Designing a minibinder against an Arthrobacter Aha1-like protein

The target was an Arthrobacter protein containing an Activator of Hsp90 ATPase homologue 1/2-like C-terminal domain; the sequence used may represent only one domain of it. The site consisted mainly of strands, bordered by loops and a stretch of helix, and mixed nonpolar patches with glutamates.

Target sequence: MDTGTRTETPVGTNVPGQTHPGGTPAGGPGRADPTGRVEQVHGNHVLAFDEQFDYPRSYLWELLTSPPKLERWLGRLSPGLKLGKEFSLELDGGIISGTVVHIDPPTSVQFTWEDEFGLVSIVEFRVLPSNGGTLLQLRLHPETDEFLAEGAAGWQLLLEALRAAAAGVPAEGPGPDWMELRDAYCRRFALSPSMGVLEEEEGVPLVRFDRRYEGKLLLVNDALTADPEDQPFVELAEVDLTREGKKCTRVTVRAVVEDWEGLPRLMARWHAHLDAVAVNLAGGSPHRSERKIRVLEEFYRRALAA

Starting minibinder, 70 residues: MTLREILKAIREAKFEVAQEIVKNLDKDISKLFDILRALSLAQADVVEEMIKNGELDPEKYFEDPDLFGA

The predicted pose of the binder on its target:
Amino acid sequence: MDTGTRTETPVGTNVPGQTHPGGTPAGGPGRADPTGRVEQVHGNHVLAFDEQFDYPRSYLWELLTSPPKLERWLGRLSPGLKLGKEFSLELDGGIISGTVVHIDPPTSVQFTWEDEFGLVSIVEFRVLPSNGGTLLQLRLHPETDEFLAEGAAGWQLLLEALRAAAAGVPAEGPGPDWMELRDAYCRRFALSPSMGVLEEEEGVPLVRFDRRYEGKLLLVNDALTADPEDQPFVELAEVDLTREGKKCTRVTVRAVVEDWEGLPRLMARWHAHLDAVAVNLAGGSPHRSERKIRVLEEFYRRALAA
Amino acid sequence: MTLREILKAIREAKFEVAQEIVKNLDKDISKLFDILRALSLAQADVVEEMIKNGELDPEKYFEDPDLFGA
């Protein structure tokens, strides 16, 4: 099959590396400025975007809710958006499922957004008359504060694709580099990335993961070591657990790079393992998914080549 | 109760919990998210078991009229 795909579609917002890691093209200058913000509402994070469009509300509503129109900027949605009904959304290399929780044409829709591990958020679109056109309000209510910067970067790129689709033009060029945008969101939100990063300490290349878990240190450590058969990876990694407040633990993984050809898969395995820790802490059954590891490996391979 | 009936019950419960979250976005909803996550994990386990038993073709999941009300 000819891939015909011009540039990678932006990653999903909640867990971009778990279902479809962003295939970020080579970086371009210019529009790496965050347009989204994070707010806290009673201890929960809300990612918020407000975007003015010069089109009628009904036009944007069709772009947000019609499967043929969604395919132009978001992905292939099946079977459709109906209150109380489940759907699947095929994004670049991954699948999201969801259920429509509220829909009020032509004004608002709210739906769940779930990855393959069952991690969820609420996505809310609202379109309001504004300044002779339409104000689009996007609100994202994630269950966790992991991947906030990654998700914000992904949704900003999707909103840029929506703007191109609304104008009836293909997206120009590769768009902003997702990695640069993610880093800009990390600075804006004062957060570390949840995905793995390649760093250098005193001339030594290493990879680092930073994750925060809701759980006391001993419980998190138990989850990290619960199934060593599913961790055939680097014994040279340093894993530091640090108490963060009364109920949270920060986990920092540092692994010296010894095999550059195997590095993308090593990072993918650590990423998947750290995601499985969250599932374990929630009382679920952590799953090894070779498909997910392969998708993550491809993402990290591209990120490392940049 | 069959695994298919269990799956449908979980999906209905997820919808009700998600509706409760949406109605209460101005309050502390963290426990409701915990419940929704638990239901999503349970759904994944039931689906996996149905696939193992040959009761569900993962490529035709969203085409099932009993699950999606076709």

Initially, the binder's first helix lay against target Gly84 and Val101, its second helix covered target Val120 and His141 to Glu143, and a late loop reached target Glu86 and Ser88. All structures and binding effects described here were predicted by computation, and none was measured in a laboratory. Each round edited the parent, meaning the best design so far.

1. Changing leucine 25 to serine, in the loop after the first helix, was predicted to destabilize the complex, and the parent was kept. Leucine had rested against target His141, whereas serine only grazed that residue and target Val41. The small polar side chain probably left too much of the histidine ring uncovered.

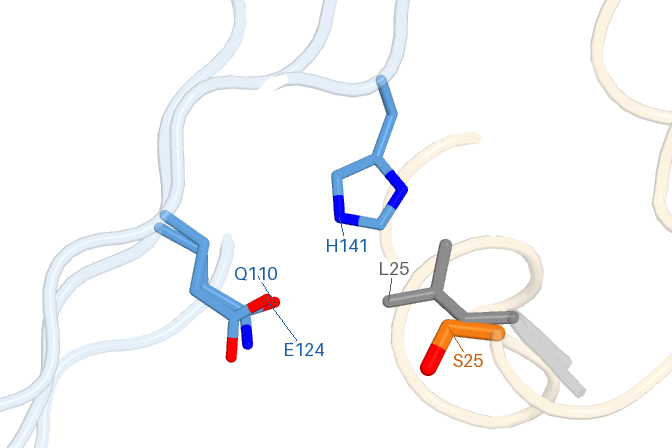
Leucine 25 to serine, with the old side chain in gray, the new one in orange, and target Gln110, Glu124 and His141 in blue. Each close-up shows one of several predicted models, with close polar atoms joined by dashes; a bond that most other predictions lack is treated as absent in the text.

2. In the late loop, glutamate 63 to phenylalanine gave a predicted gain and was carried forward. Glutamate had no stable partner, and the ring only brushed target Ser88 and Glu90. Removing a negative charge near Glu90 may have helped, but such faint contacts explained little.

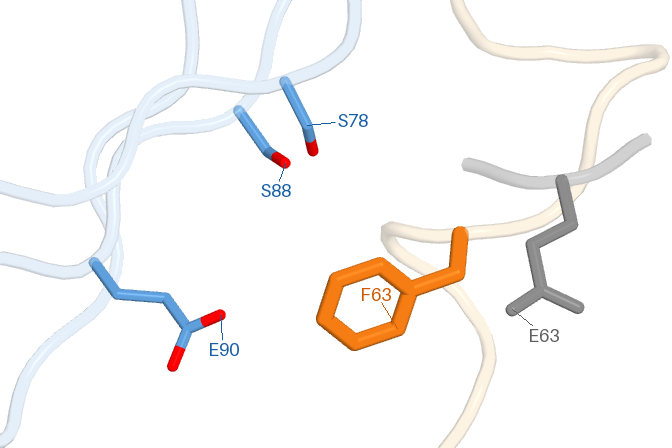
Glutamate 63 to phenylalanine, near target Ser78, Ser88 and Glu90.

3. This round combined phenylalanine 15 to glutamate, leucine 25 to proline and arginine 37 to phenylalanine. Predicted affinity was far lower, and all were discarded. In the parent, Phe15 of the first helix had met target Gly84 and Thr99, Leu25 had met target His141, and Arg37 of the second helix had skimmed target Glu143. The variant could not be placed reliably, so neither its contacts nor the responsible edit could be identified.

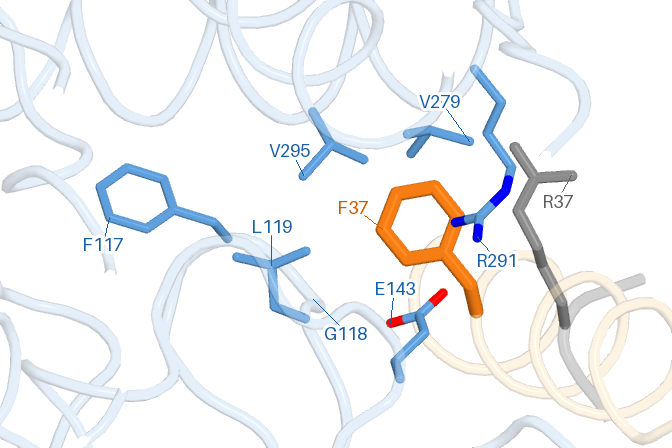
Arginine 37 to phenylalanine, with target residues including Gly118, Glu143 and Val279.

4. The loop edit phenylalanine 62 to tyrosine left predicted affinity about the same and was not adopted. The ring still lay against target Ser88 and Ile95, and the residue added contact with target Ser97 and a backbone hydrogen bond to Ser88. Extra contacts thus did not guarantee a predicted gain.

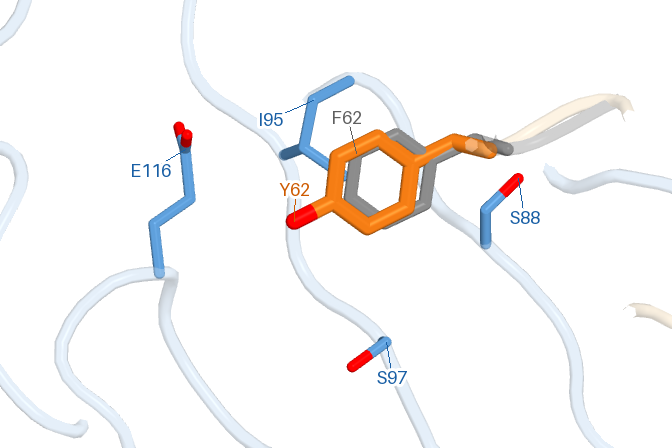
Phenylalanine 62 to tyrosine, beside target Ser88, Ile95, Ser97 and Glu116.

5. Phenylalanine 15 to glutamine, with the loop edits lysine 27 to serine and glycine 69 to valine, produced a predicted loss, so the parent stayed. Gln15 hydrogen-bonded to target Glu86, but Val69 lost glycine's backbone hydrogen bond to that residue. Ser27 remained marginal, as lysine had been. The binder also shifted, and its Phe33 left target Ile122 and His141. No single edit could be blamed.

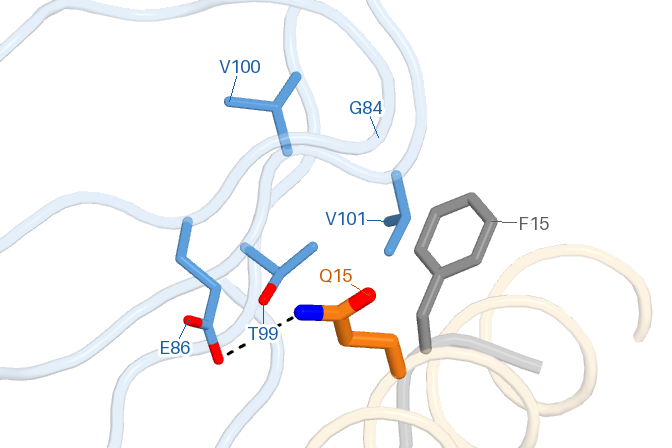
Phenylalanine 15 to glutamine, with target Gly84, Glu86 and Thr99 to Val101.

6. Predicted affinity was lower after phenylalanine 33 to isoleucine, in the second helix, and the edit was dropped. The ring had spanned target Ile122, His141, Pro142 and Glu143, while isoleucine reached only Pro142. Being hydrophobic was apparently insufficient here without the reach of a broad, flat ring.

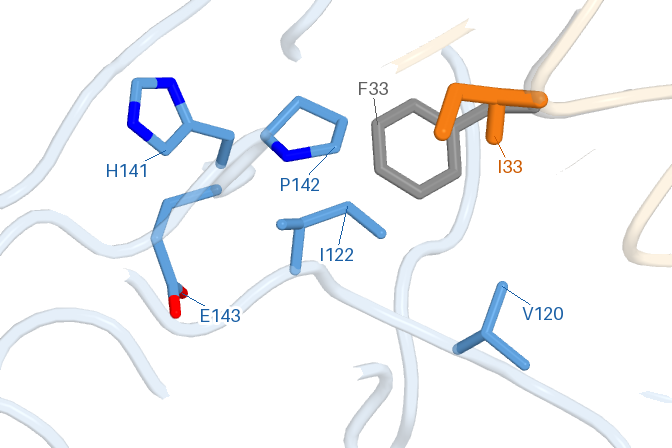
Phenylalanine 33 to isoleucine, facing target Val120, Ile122 and His141 to Glu143.

7. Further along that helix, glutamate 48 to leucine made little difference to predicted affinity, and the parent remained. Both side chains made only glancing contact with target His287, suggesting a position too peripheral for its charge to matter much.

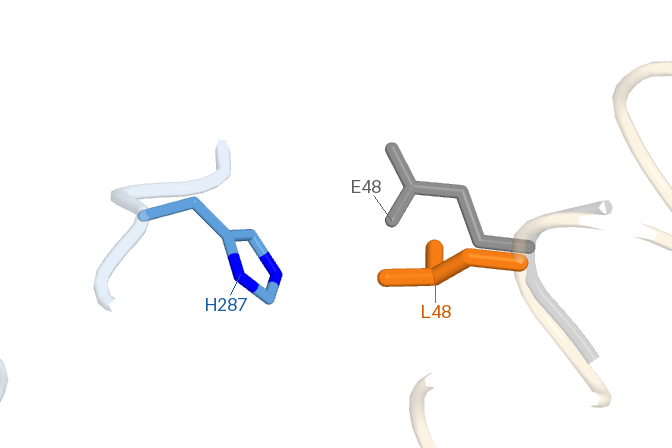
Glutamate 48 to leucine, near target His287.

8. Aspartate 28 to methionine, in the loop between the helices, was predicted to destabilize the complex and was set aside. Neither residue did more than brush target His42 and Asn44. The binder moved, parting its Phe62 from target Ile95 and its Phe68 from target Phe87, although new hydrogen bonds formed elsewhere. The local contacts offered no explanation.

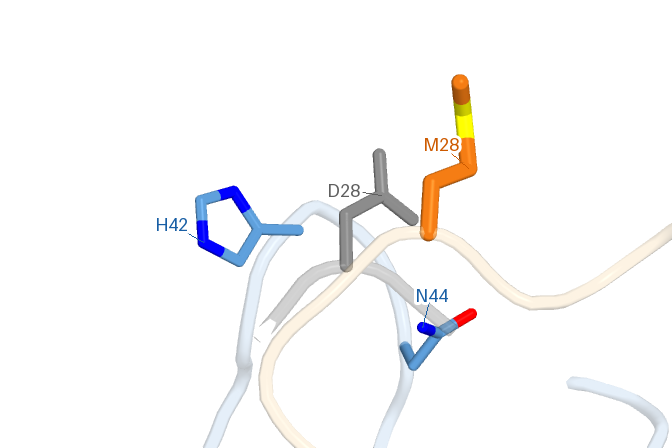
Aspartate 28 to methionine, beside target His42 and Asn44.

9. Together, phenylalanine 15 to tyrosine, leucine 25 to arginine and aspartate 26 to phenylalanine brought a predicted loss and were not kept. Each added something: Tyr15 reached target Val101, Arg25 formed a salt bridge with target Glu124, and Phe26 met target Val41 while retaining its backbone hydrogen bond to target His42. However, binder Phe33 lost target Ile122 and His141, and binder Val22 lost target Gln110, which may have outweighed the additions.

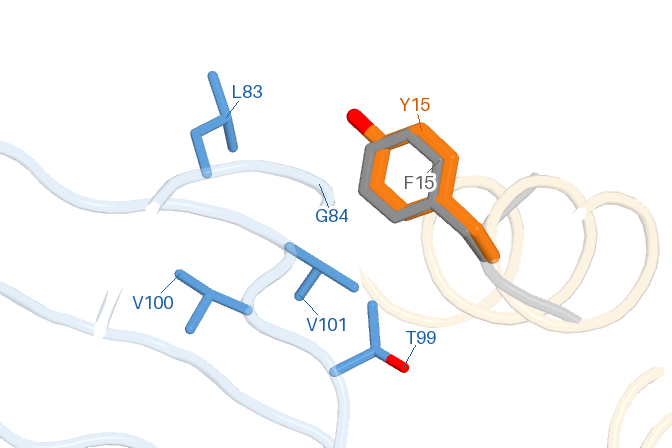
Phenylalanine 15 to tyrosine, with target Leu83, Gly84 and Thr99 to Val101.

10. Phenylalanine 68 to asparagine, in the late loop, was predicted to stabilize the complex, and this design became the parent. The ring had lain across target Glu86, Phe87, Ser88 and Ser97; asparagine instead hydrogen-bonded to the backbone of Glu86. The binder shifted, and its Gln43 and Tyr61 also formed hydrogen bonds to Glu86. The compact amide plausibly made room for a polar network around this target glutamate.

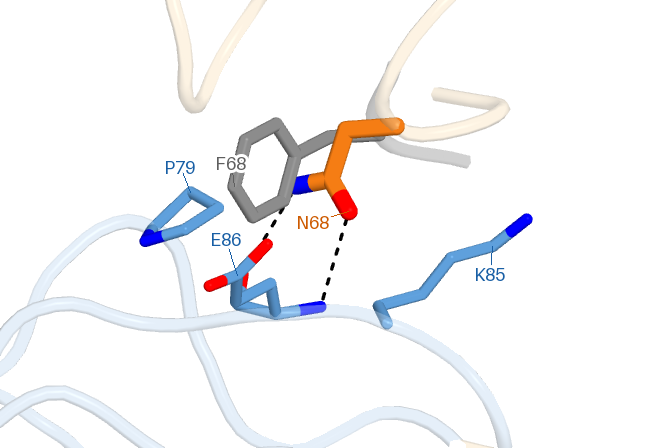
Phenylalanine 68 to asparagine, with the old binder laid onto the new pose near target Pro79, Lys85 and Glu86.

11. Combining phenylalanine 33 to alanine, arginine 37 to isoleucine and asparagine 68 to tyrosine caused a large predicted loss, leaving the parent in place. Ala33 retained only target Pro142. Ile37 met target Arg6 but lacked arginine's salt bridge to target Glu143, and Tyr68 lacked the hydrogen bond to the target Glu86 backbone. The binder moved as well, and the costs of these changes could not be separated.

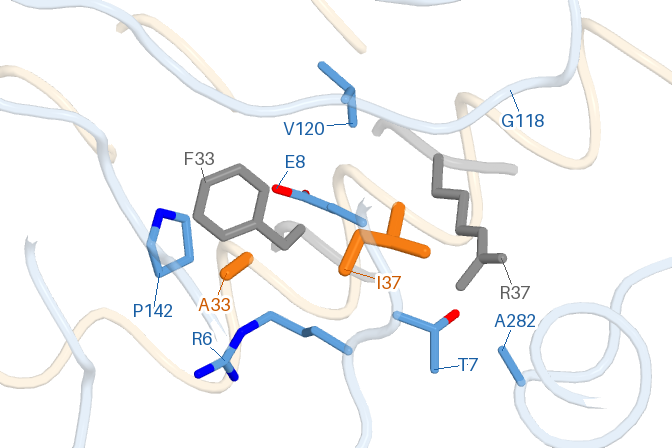
Arginine 37 to isoleucine and phenylalanine 33 to alanine, with target residues including Arg6, Val120, Pro142 and Ala282.

12. On its own, phenylalanine 15 to tyrosine left predicted affinity essentially unchanged and was not retained. The ring stayed on target Gly84 and exchanged target Leu83 for Thr99. This tolerance suggested that the loss in round 9 involved the other edits, although the parent had since changed.

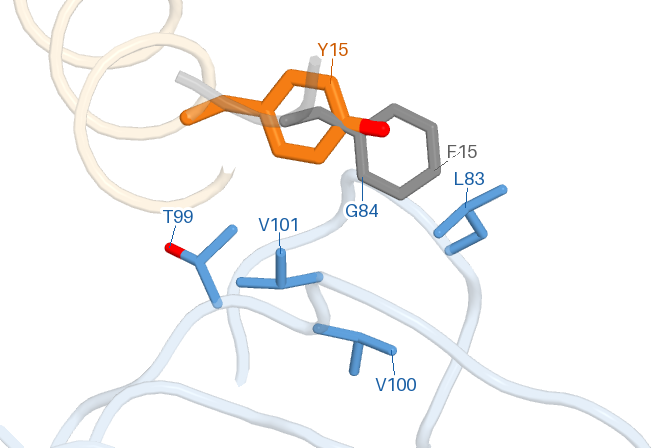
Phenylalanine 15 to tyrosine, among target Leu83, Gly84, Thr99, Val100 and Val101.

13. Asparagine 68 to tyrosine, now alone, lowered predicted affinity, so asparagine stayed. The ring covered target Glu86, Phe87 and Ser88, but the hydrogen bonds to Glu86 from binder positions 43, 61 and 68 disappeared. This roughly reversed round 10, supporting the inference that polar partners suited this spot better than aromatic packing.

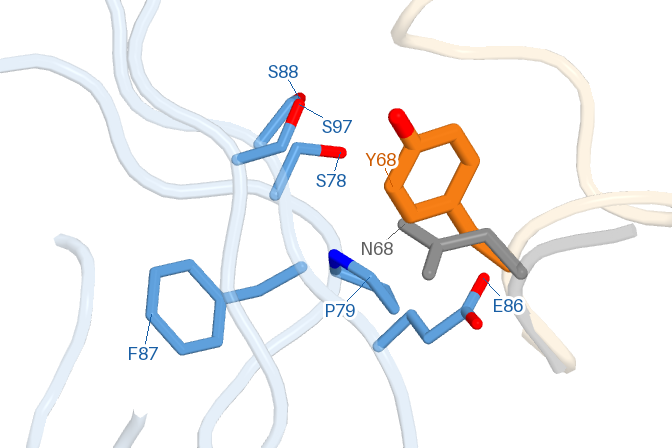
Asparagine 68 to tyrosine, with the old binder laid onto the new pose and target residues including Glu86, Phe87 and Ser88.

14. Phenylalanine 33 to tyrosine, serine 40 to threonine and asparagine 68 to phenylalanine were jointly predicted to destabilize the complex and were discarded. Tyr33 hydrogen-bonded to the target His141 backbone but lost target Ser121 and Ile122. In the same helix, Thr40 traded serine's hydrogen bond to target Glu114 for contact with target Gly118. Phe68 found no lasting partner. Any of these changes could have contributed.

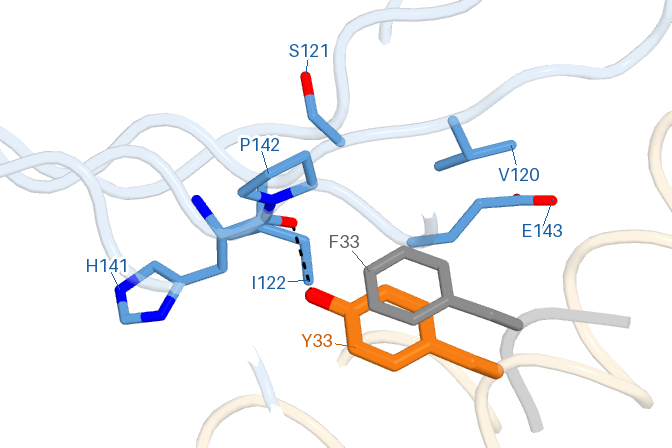
Phenylalanine 33 to tyrosine, facing target Val120 to Ile122 and His141 to Glu143.

15. With valine 22 to leucine, arginine 37 to lysine and phenylalanine 62 to tyrosine, predicted affinity was higher, and all were carried forward. Leu22, in the first helix, kept target Val101 and Gln110 and reached Glu124 instead of Ile122. Lys37 preserved the salt bridge to target Glu143, adding a hydrogen bond to the target Gly118 backbone and packing against target Val120 and Ala282. Tyr62 hydrogen-bonded to target Ser97. Lysine's flexible chain and charged tip may have suited its mixed surroundings, but no edit could take sole credit, and Tyr62 alone had been neutral in an earlier parent.

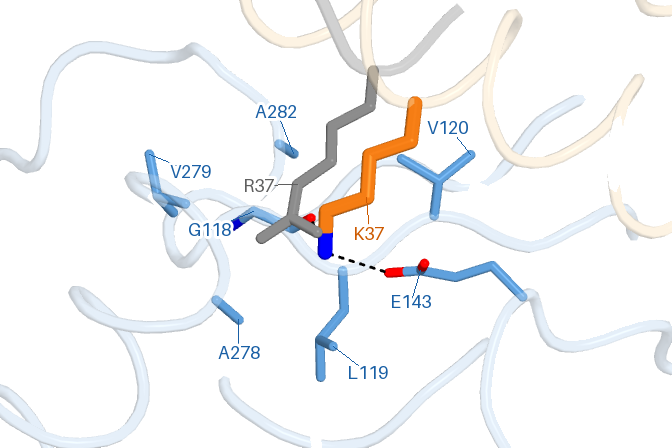
Arginine 37 to lysine, with target residues including Gly118, Val120, Glu143 and Ala282.

16. In the second helix, leucine 41 to tryptophan gave a predicted loss and was dropped. Leucine had nestled against target Val279, Ala282 and Gly284, whereas tryptophan lay on target Gly118 and His287. Binder Lys37 also lost its hydrogen bond to Gly118 and its contact with Ala282. The indole was probably too bulky for leucine's niche.

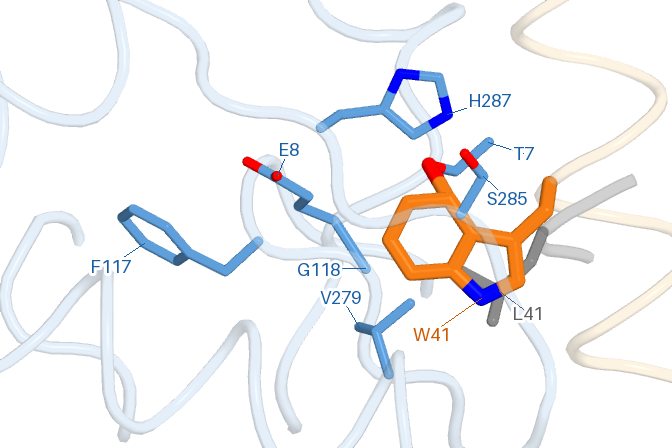
Leucine 41 to tryptophan, with target residues including Gly118, Val279 and His287.

17. Phenylalanine 15 to glutamate, made alone, left predicted affinity far lower, and the parent was kept. Of the ring's target partners, Leu83, Gly84 and Val101, only Gly84 remained, and binder Arg11, Lys14 and Ala18 also lost contacts. A carboxylate on this nonpolar patch likely loosened the first helix, which may also have contributed to the result of round 3.

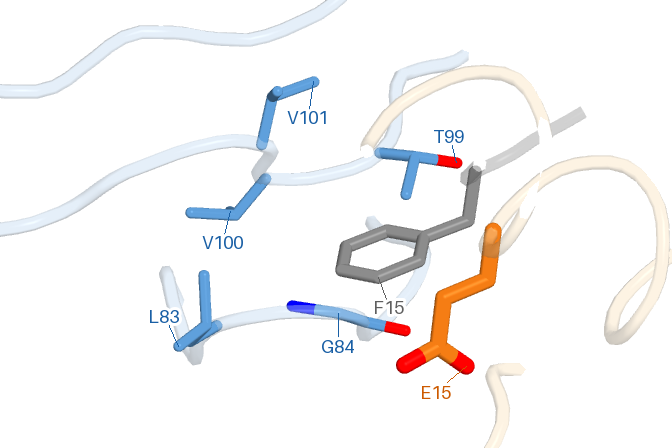
Phenylalanine 15 to glutamate, beside target Leu83, Gly84 and Thr99 to Val101.

The best design came from round 15. It carried valine 22 to leucine, arginine 37 to lysine, phenylalanine 62 to tyrosine, glutamate 63 to phenylalanine and phenylalanine 68 to asparagine. Its predicted affinity was far higher than that of the start, and its interface was modelled with confidence.

Final sequence: MTLREILKAIREAKFEVAQEILKNLDKDISKLFDILKALSLAQADVVEEMIKNGELDPEKYYFDPDLNGA

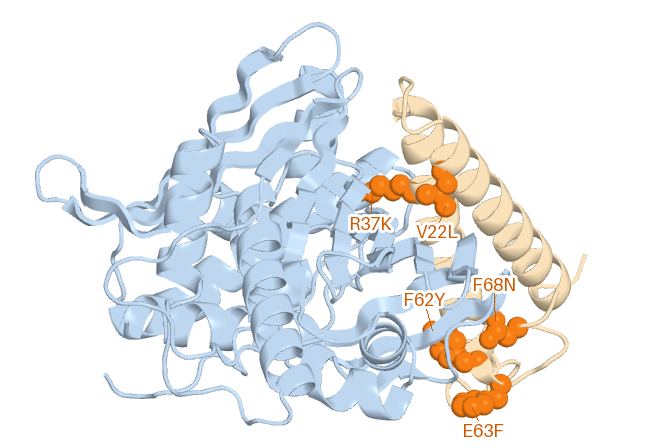
The final complex, with the target in pale blue, the binder in pale orange and side chains that differ from the start as orange spheres.

Against this target, the predictions favored aromatic anchors on both binder helices: phenylalanine or tyrosine at 15, over the patch around target Gly84, and phenylalanine at 33, across target Ile122 and His141 to Glu143. Leucine suited binder positions 25 and 41. Around target Glu86 they favored hydrogen bonding, supplied by binder Asn68, Gln43 and Tyr61. They also preferred phenylalanine to glutamate at binder position 63, which ended up against target Pro79, and favored binder Leu22, Lys37 and Tyr62 as a set, with the lysine paired to target Glu143. In the binder, they disfavored an acid at 15, a smaller side chain at 25 or 33, methionine at 28, tryptophan at 41 and an aromatic ring at 68.